# Nanobody interface edits against LsrG

The target is the autoinducer 2-degrading protein LsrG from Thalassoglobus.

Target sequence: MFIVTVNFKAKPDKIEEFREAILFQAKSSRDNEAGCQQFDVVISQDDPSRFFVYEIYDDAAAFEVHKNSPHSAITGERVPDLIEERDLQIWTKIDG

Starting nanobody (VHH), numbered sequentially along the chain: QVKLEESGGGLVQAGGSLRLSCAASGSSISSYIVGWFRQAPGKEREFVADISSSGIFIYYADSVKGRFTIYRDNYKNTVYLQMNSLKPEDTAVYYCNALDLYTLEKYWGQGTQVTVSS

Here is the predicted structure of the unmutated complex.
Amino acid sequence: MFIVTVNFKAKPDKIEEFREAILFQAKSSRDNEAGCQQFDVVISQDDPSRFFVYEIYDDAAAFEVHKNSPHSAITGERVPDLIEERDLQIWTKIDG
Amino acid sequence: QVKLEESGGGLVQAGGSLRLSCAASGSSISSYIVGWFRQAPGKEREFVADISSSGIFIYYADSVKGRFTIYRDNYKNTVYLQMNSLKPEDTAVYYCNALDLYTLEKYWGQGTQVTVSS
């Protein structure tokens, strides 16, 4: 399994627009990508501007399909203007 | 709690048009991402179109892009799917669904039948 995590910090005045964008992306990936096994969006209990995204793909090729999809392009044009921080990491599942 | 009711399905000849409605009751649809899916007999349910709560983000399946238009009227508490240039392969039961941006609850309608004759 190919695991992706992303930490976002939304701009304080853009939290609601970012929430709309990231949840639209999550729904689109779950609905339209056969290789997307899981796409979870969670928010910090302490800081409403902090979002964590947990994504599971079949393999690296499935993640490439995600990155190149038209629905990812639609949200991806807006997201850079909505956030202060983005930290993407890639993981391999070793147990579970 | 929102309830979704689809309407506007029916029998139409190939090349024709229909407009489906997904009417919400019980609460406002303004905080929802709304989509359309369809299911033909013996096939898995497939995505047709999504529209975000503000209408800023819209996505169509390749098979319907250019022929179908999704739009929302929050005043009428309704999301529409305008279907033009219909083909026999568009024959299916059409379902709307909604995802609340804040509660994250998901809702499905009952479906409306669309039949496109050749």

All structures and binding effects are computed predictions, not measurements.

## 1. G35M/S53V

G35M/S53V is predicted to weaken binding sharply relative to the starting design, the first incumbent. Binder G35 in CDR1 only grazes target K27, while S53 in CDR2 makes side-chain and backbone hydrogen bonds to target E20. Valine lacks the hydroxyl, and methionine may crowd a site that held no side chain. The mutant has no reliable pose, so both explanations are inferences.

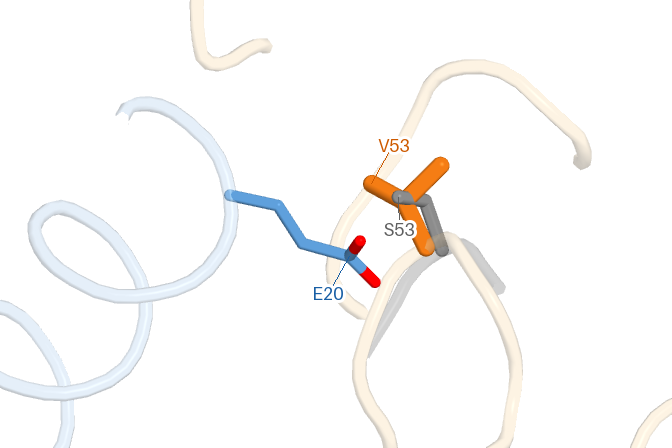
S53V on the incumbent's pose beside target E20, with the old side chain gray, the new one orange and target residues blue. The close-ups each come from a single predicted structure, whose polar contacts are dashed; the text goes by what most predictions agree on, which may be fewer bonds.

## 2. F57W/Y102L

With F57W/Y102L, predicted affinity decreases greatly. Binder F57 in CDR2 rests on a largely nonpolar helical surface formed by target E20, A21, F24, I74, T75 and R78. Binder Y102 in CDR3 hydrogen-bonds to target E16 and lies against R19. The new contacts are uncertain, but tryptophan may be too large for its site, and leucine cannot supply the hydrogen bond.

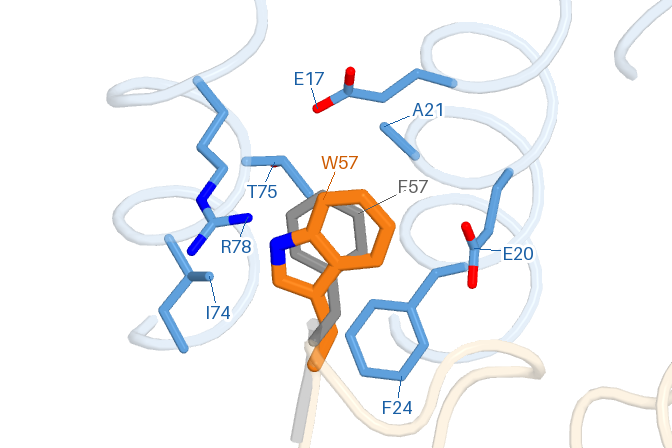
F57W among target E20, A21, F24, I74, T75 and R78.

## 3. S54R/Y102E

S54R/Y102E is predicted to diminish binding. In the incumbent, S54 of CDR2 hydrogen-bonds to target E20 through side chain and backbone. Arginine complements that charge but may be too long for the geometry, while glutamate at binder position 102 could repel target E16. No dependable structure is available to check either idea.

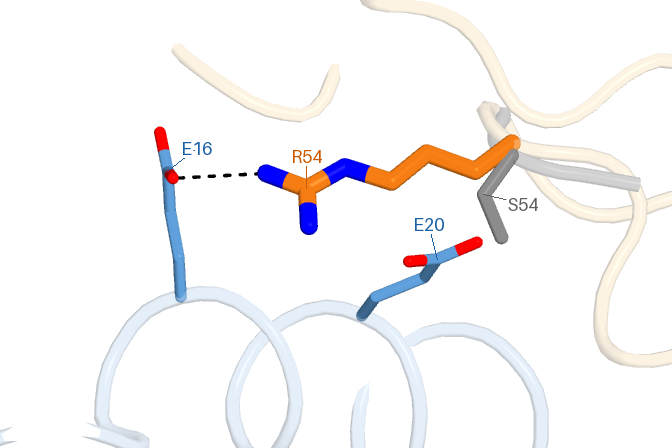
S54R near target E16 and E20.

## 4. F57D/L99F

A large decrease in predicted affinity follows F57D/L99F. Aspartate replaces the ring that covers target F24 and I74 with a charge that is probably costly to bury. In CDR3, phenylalanine adds bulk where L99 leans on target K27. The mutant cannot be placed reliably, and either edit could be responsible.

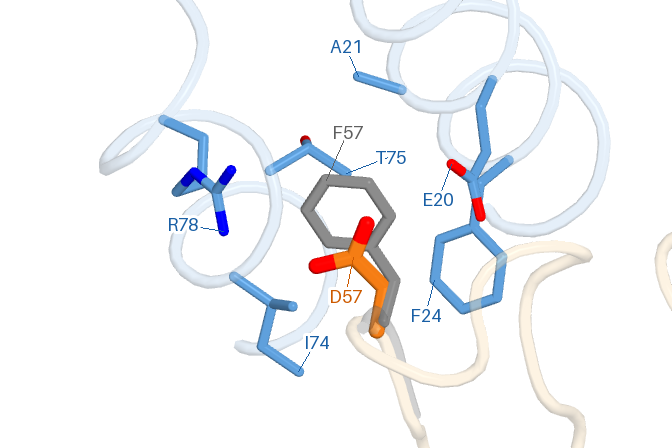
F57D on the incumbent's pose, facing target A21, F24, I74 and R78.

## 5. F57W/L101Y

F57W/L101Y is predicted to weaken binding severely. Binder L101 in CDR3 sits against target E20 and L23, and its backbone hydrogen-bonds to target R19. Both edits enlarge side chains already in contact with the target, which may push the loops out of position, although the resulting pose is uncertain.

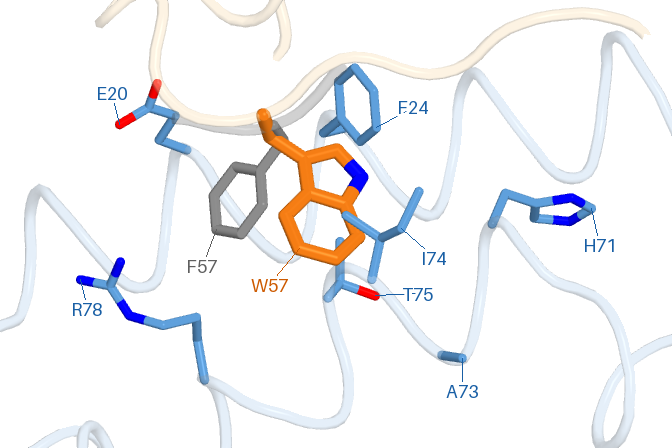
F57W on the incumbent's pose, near target F24, H71, I74 and T75.

## 6. F57W/Y102W

Predicted affinity decreases steeply for F57W/Y102W. Both positions stay aromatic, yet no convincing complex emerges. Tryptophan widens the ring over target F24 and removes the tyrosine hydroxyl near target E16. Every mutant with W57 fares poorly, which suggests a size limit, but that edit never appears alone.

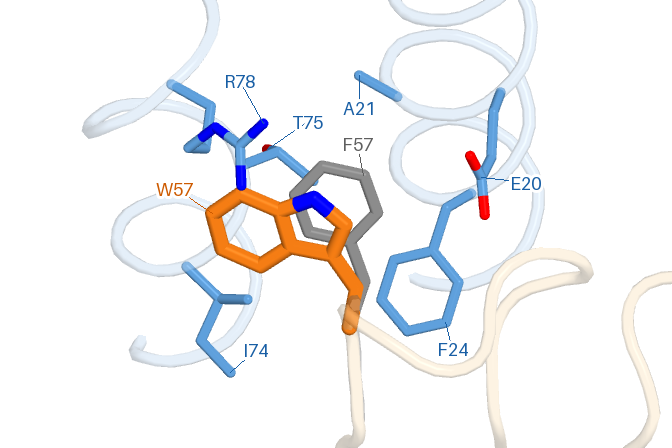
F57W on the incumbent's pose, beside target A21, F24, I74 and R78.

## 7. I58L/Y102D

I58L/Y102D is predicted to diminish binding greatly. Binder I58 in CDR2 only brushes target F24 and I74, and leucine is a conservative replacement. Y102D seems the likelier cause, since it gives up the ring against target R19 and could put a negative charge beside E16. The mutant's own contacts are unresolved.

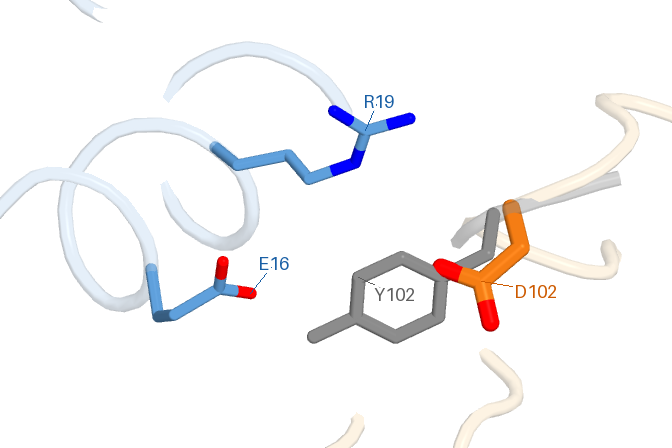
Y102D on the incumbent's pose, with target E16 and R19.

## 8. S54R/Y102Q

S54R/Y102Q produces a large decrease in predicted affinity and no trustworthy pose. Neutral glutamine does not rescue the R54 background of mutant 3, so repulsion from target E16 is unlikely to explain that earlier loss by itself. Both mutants lack the serine hydroxyl at target E20 and the tyrosine at target E16, a more plausible shared cause.

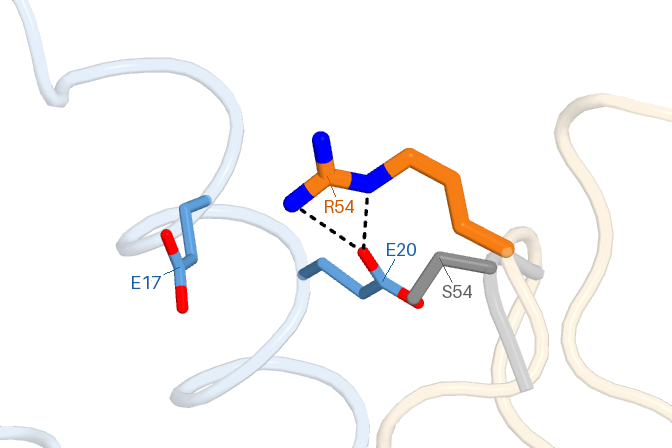
S54R near target E17 and E20.

## 9. D50N/S53P

D50N/S53P is predicted to strengthen binding and becomes the incumbent. Binder D50 in CDR2 forms a salt bridge with target K27 but also lies close to the negative target D31. N50 keeps the contact with target F24 and hydrogen-bonds to K27, S28 and D31. A neutral amide, able both to donate and to accept hydrogen bonds, probably suits this mixed-charge patch better.

Binder P53 trades the serine's hydrogen bonds for packing against target E20 and may stiffen the loop. The contributions of the two edits cannot be separated.

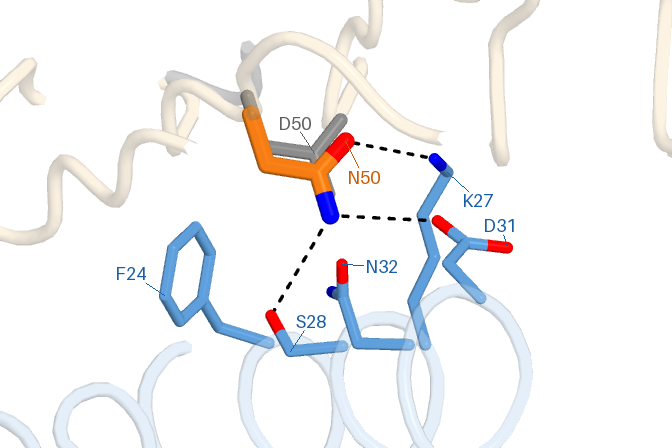
D50N among target F24, K27, S28, D31 and N32.

## 10. I33D/N50M

I33D/N50M is predicted to weaken binding sharply. Binder I33 in CDR1 nestles against target L23, F24 and K27. Aspartate could pair with the lysine but is a poor partner for its nonpolar neighbors, and methionine cannot reproduce the hydrogen bonds of binder N50. The model finds no clear binding mode.

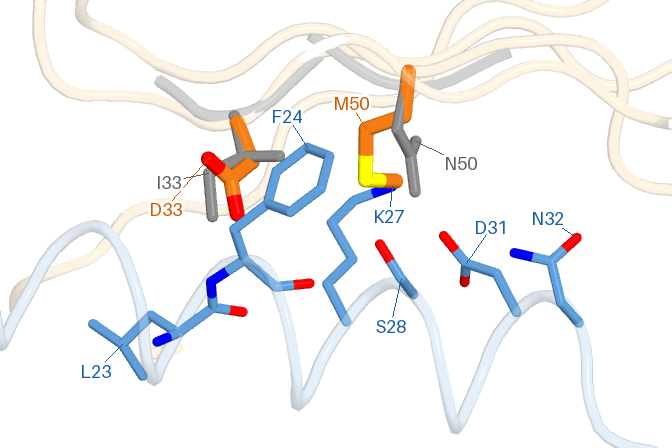
I33D/N50M on the incumbent's pose, with target L23, F24, K27, S28 and D31.

## 11. I33F/Y59S

For I33F/Y59S, predicted affinity decreases greatly. Binder Y59 in CDR2 spans target F24, N32, P70, H71 and I74, a reach that serine cannot match. Phenylalanine keeps binder position 33 nonpolar but may overfill the space beside target L23. With the pose in doubt, either effect remains possible.

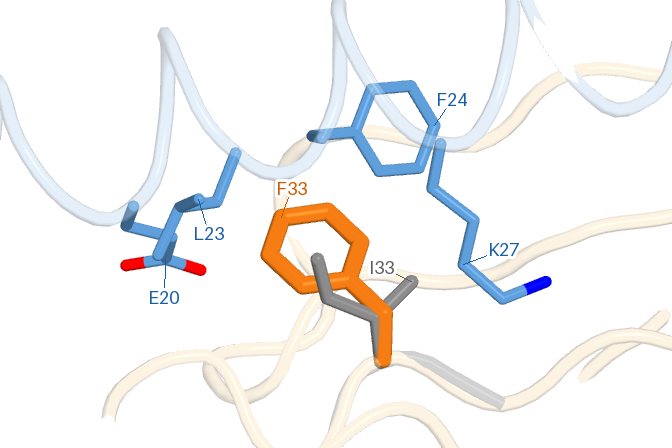
I33F on the incumbent's pose, against target E20, L23, F24 and K27.

## 12. Y32F/F57L

Y32F/F57L is predicted to boost binding, and both edits are carried forward. Binder position 32 in CDR1 makes no persistent target contact with either ring. Binder L57 still touches target A21, F24 and R78 but no longer reaches E20, I74 or T75. The contacts do not explain the gain, though they suggest that a smaller nonpolar residue is tolerated at 57.

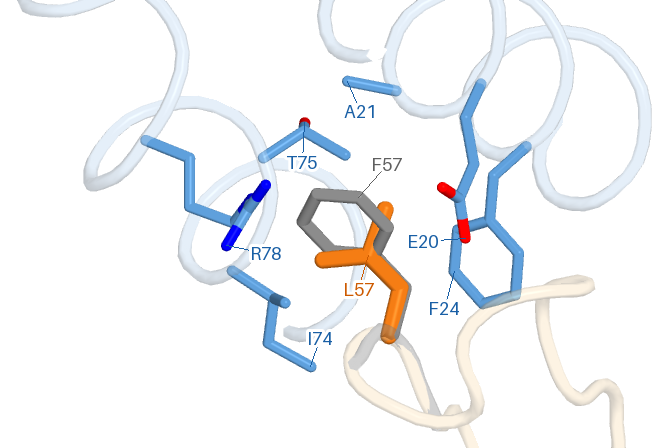
F57L among target E20, A21, F24, I74, T75 and R78.

## 13. S54P/L57P

S54P/L57P is predicted to diminish binding severely. Proline has neither a hydroxyl nor a backbone NH, so binder position 54 cannot donate hydrogen bonds to target E20. At binder position 57 it probably covers less of target F24. Adding these prolines alongside P53 may also distort CDR2, and no reliable pose is obtained.

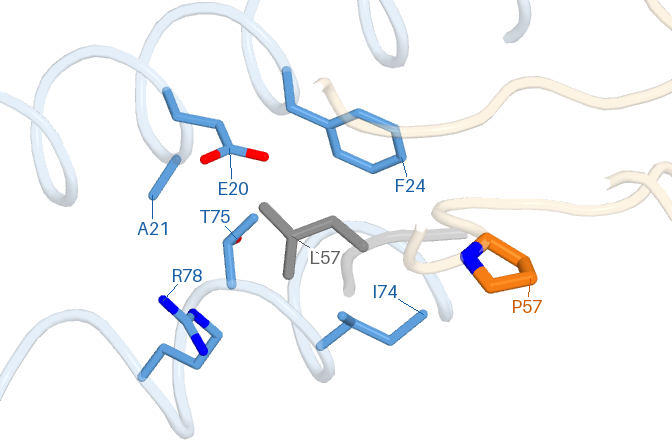
L57P on the incumbent's pose, near target A21, F24 and R78.

## 14. P53I/G55V

Predicted affinity decreases sharply with P53I/G55V. Binder P53 rests on target E20, which binder G55 only skims. Proline and glycine both favor turns, so replacing them with β-branched residues may disturb the shape of CDR2. The mutant's structure is too uncertain to confirm this.

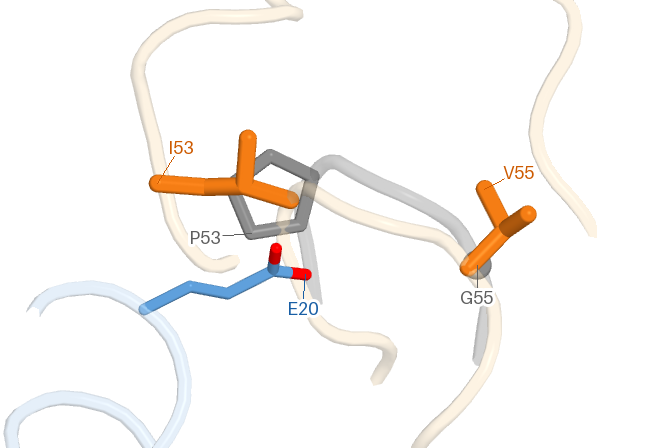
P53I/G55V on the incumbent's pose, beside target E20.

## 15. I56A/L57F

With I56A/L57F, predicted affinity increases greatly, and the mutant becomes the incumbent. In CDR2, A56 gives up the contact that I56 makes with target R78. The restored F57 regains target E20, I74 and T75, and binder Y59 acquires a hydrogen bond to target H71.

This design differs from mutant 9 only by Y32F/I56A, so the return of phenylalanine cannot account for all the progress since then. A smaller residue at 56 may let the loop settle more favorably, but that edit is not tested alone.

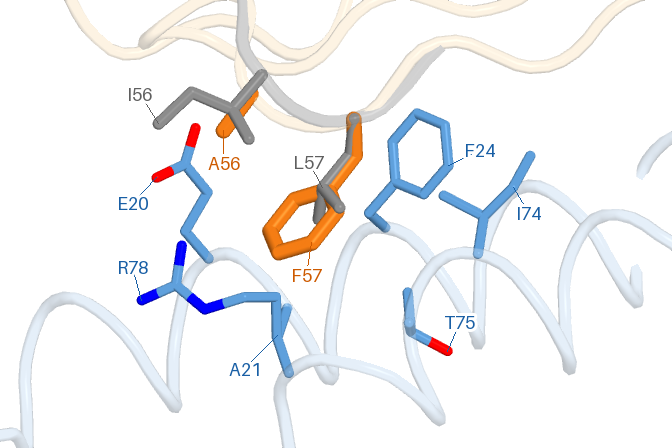
I56A/L57F with target E20, A21, F24, I74, T75 and R78.

## 16. N50T/P53H

N50T/P53H is predicted to weaken binding greatly. Threonine is polar but shorter than asparagine, and probably cannot link target K27, S28 and D31. Histidine removes the proline's backbone restraint and adds bulk near target E20. Neither new side chain can be located with confidence.

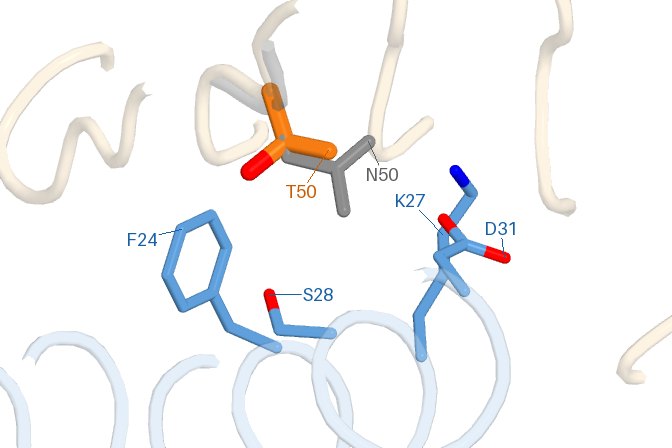
N50T on the incumbent's pose, facing target F24, K27, S28 and D31.

## 17. F57R/L99E

F57R/L99E brings a steep decrease in predicted affinity. Arginine would place a charge on the surface around target F24 and I74, close to the positive R78. Glutamate at binder position 99 could in principle pair with target K27, but it sacrifices the leucine's packing. The pose is unresolved, and the loss of nonpolar contact is a likely reason.

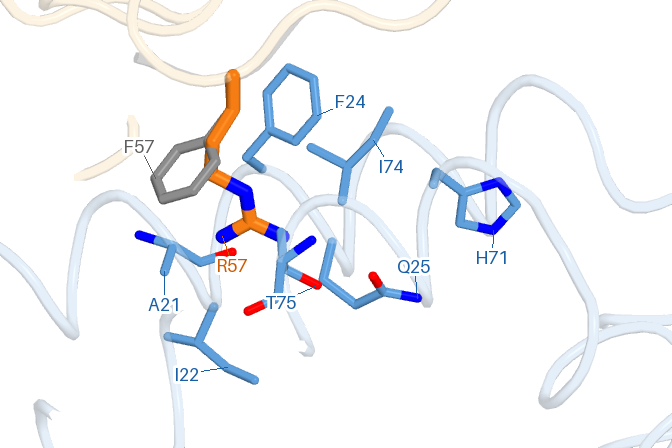
F57R on the incumbent's pose, among target A21, F24, H71, I74 and T75.

## 18. I33W/K106Q

I33W/K106Q is predicted to diminish binding sharply. The CDR3 edit K106Q removes a positive charge near target R30, which might be expected to help. Any benefit is perhaps outweighed by tryptophan crowding target L23, F24 and K27, as proposed for I33F. No dependable complex results, and the effect of K106Q alone is unknown.

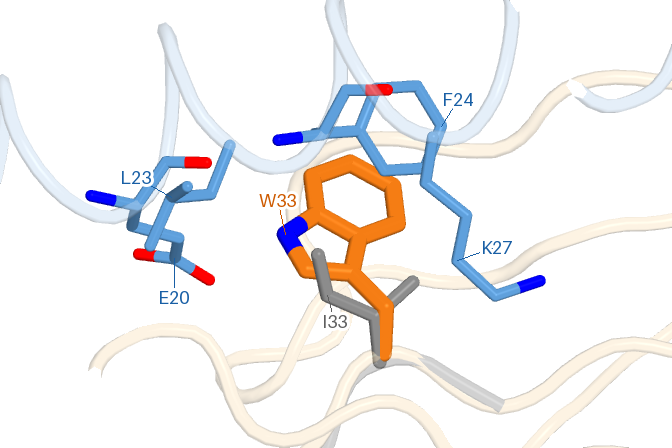
I33W on the incumbent's pose, against target E20, L23, F24 and K27.

## 19. G55R/L99F

Predicted affinity decreases greatly for G55R/L99F. Arginine might attract target E20, but the CDR2 turn may depend on the flexibility of glycine. Phenylalanine may fit against target K27 less well than leucine, consistent with mutant 4. Without a reliable pose, the cause stays open.

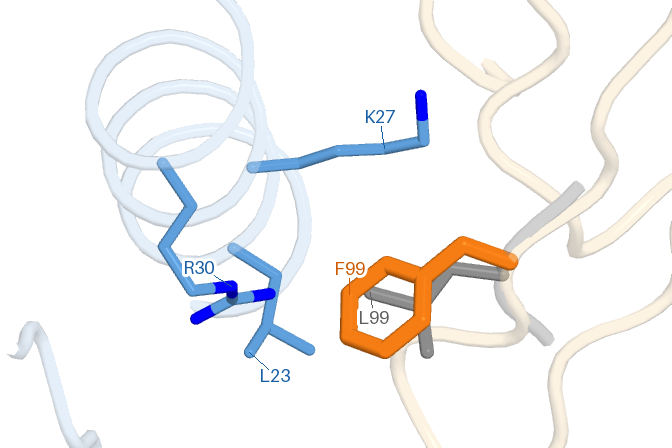
L99F on the incumbent's pose, near target L23, K27 and R30.

## Final design and target preferences

The best design is mutant 15, which carries Y32F/D50N/S53P/I56A and is predicted to bind far more strongly than the starting nanobody.

Final sequence: QVKLEESGGGLVQAGGSLRLSCAASGSSISSFIVGWFRQAPGKEREFVANISPSGAFIYYADSVKGRFTIYRDNYKNTVYLQMNSLKPEDTAVYYCNALDLYTLEKYWGQGTQVTVSS

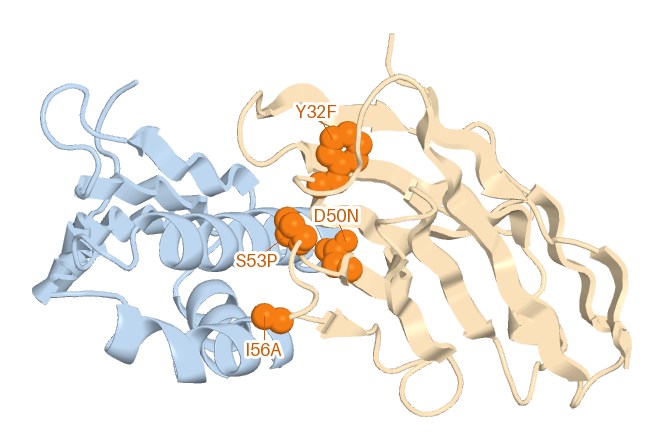
The final complex, with the target pale blue, the binder pale orange and side chains that differ from the start as orange spheres.

The predictions favor a binder that surrounds target F24 with well-fitted nonpolar and aromatic side chains: isoleucine at 33, phenylalanine at 57 (where leucine is tolerated) and tyrosine at 59, which also hydrogen-bonds to target N32 and H71. Binder L99 and L101 extend this packing to target K27 and L23, and framework F37 and F47 cover the area of target D31 and N32.

At the charged sites, the predictions favor neutral hydrogen-bonding partners: binder N50 for target K27, S28 and D31, binder N97 for target K27, binder S52 and S54 for target E20, and binder Y102 for target E16. The preferred CDR2 loop is compact, with P53, G55 and A56.

The disfavored mutants include those with charge at binder positions 33, 57 or 99, aromatic rings at 33, 99 or 101, tryptophan or proline at 57, or replacements for N50, P53, S54, G55, Y59 or Y102. Because every mutant pairs two edits, these preferences at single positions remain inferences.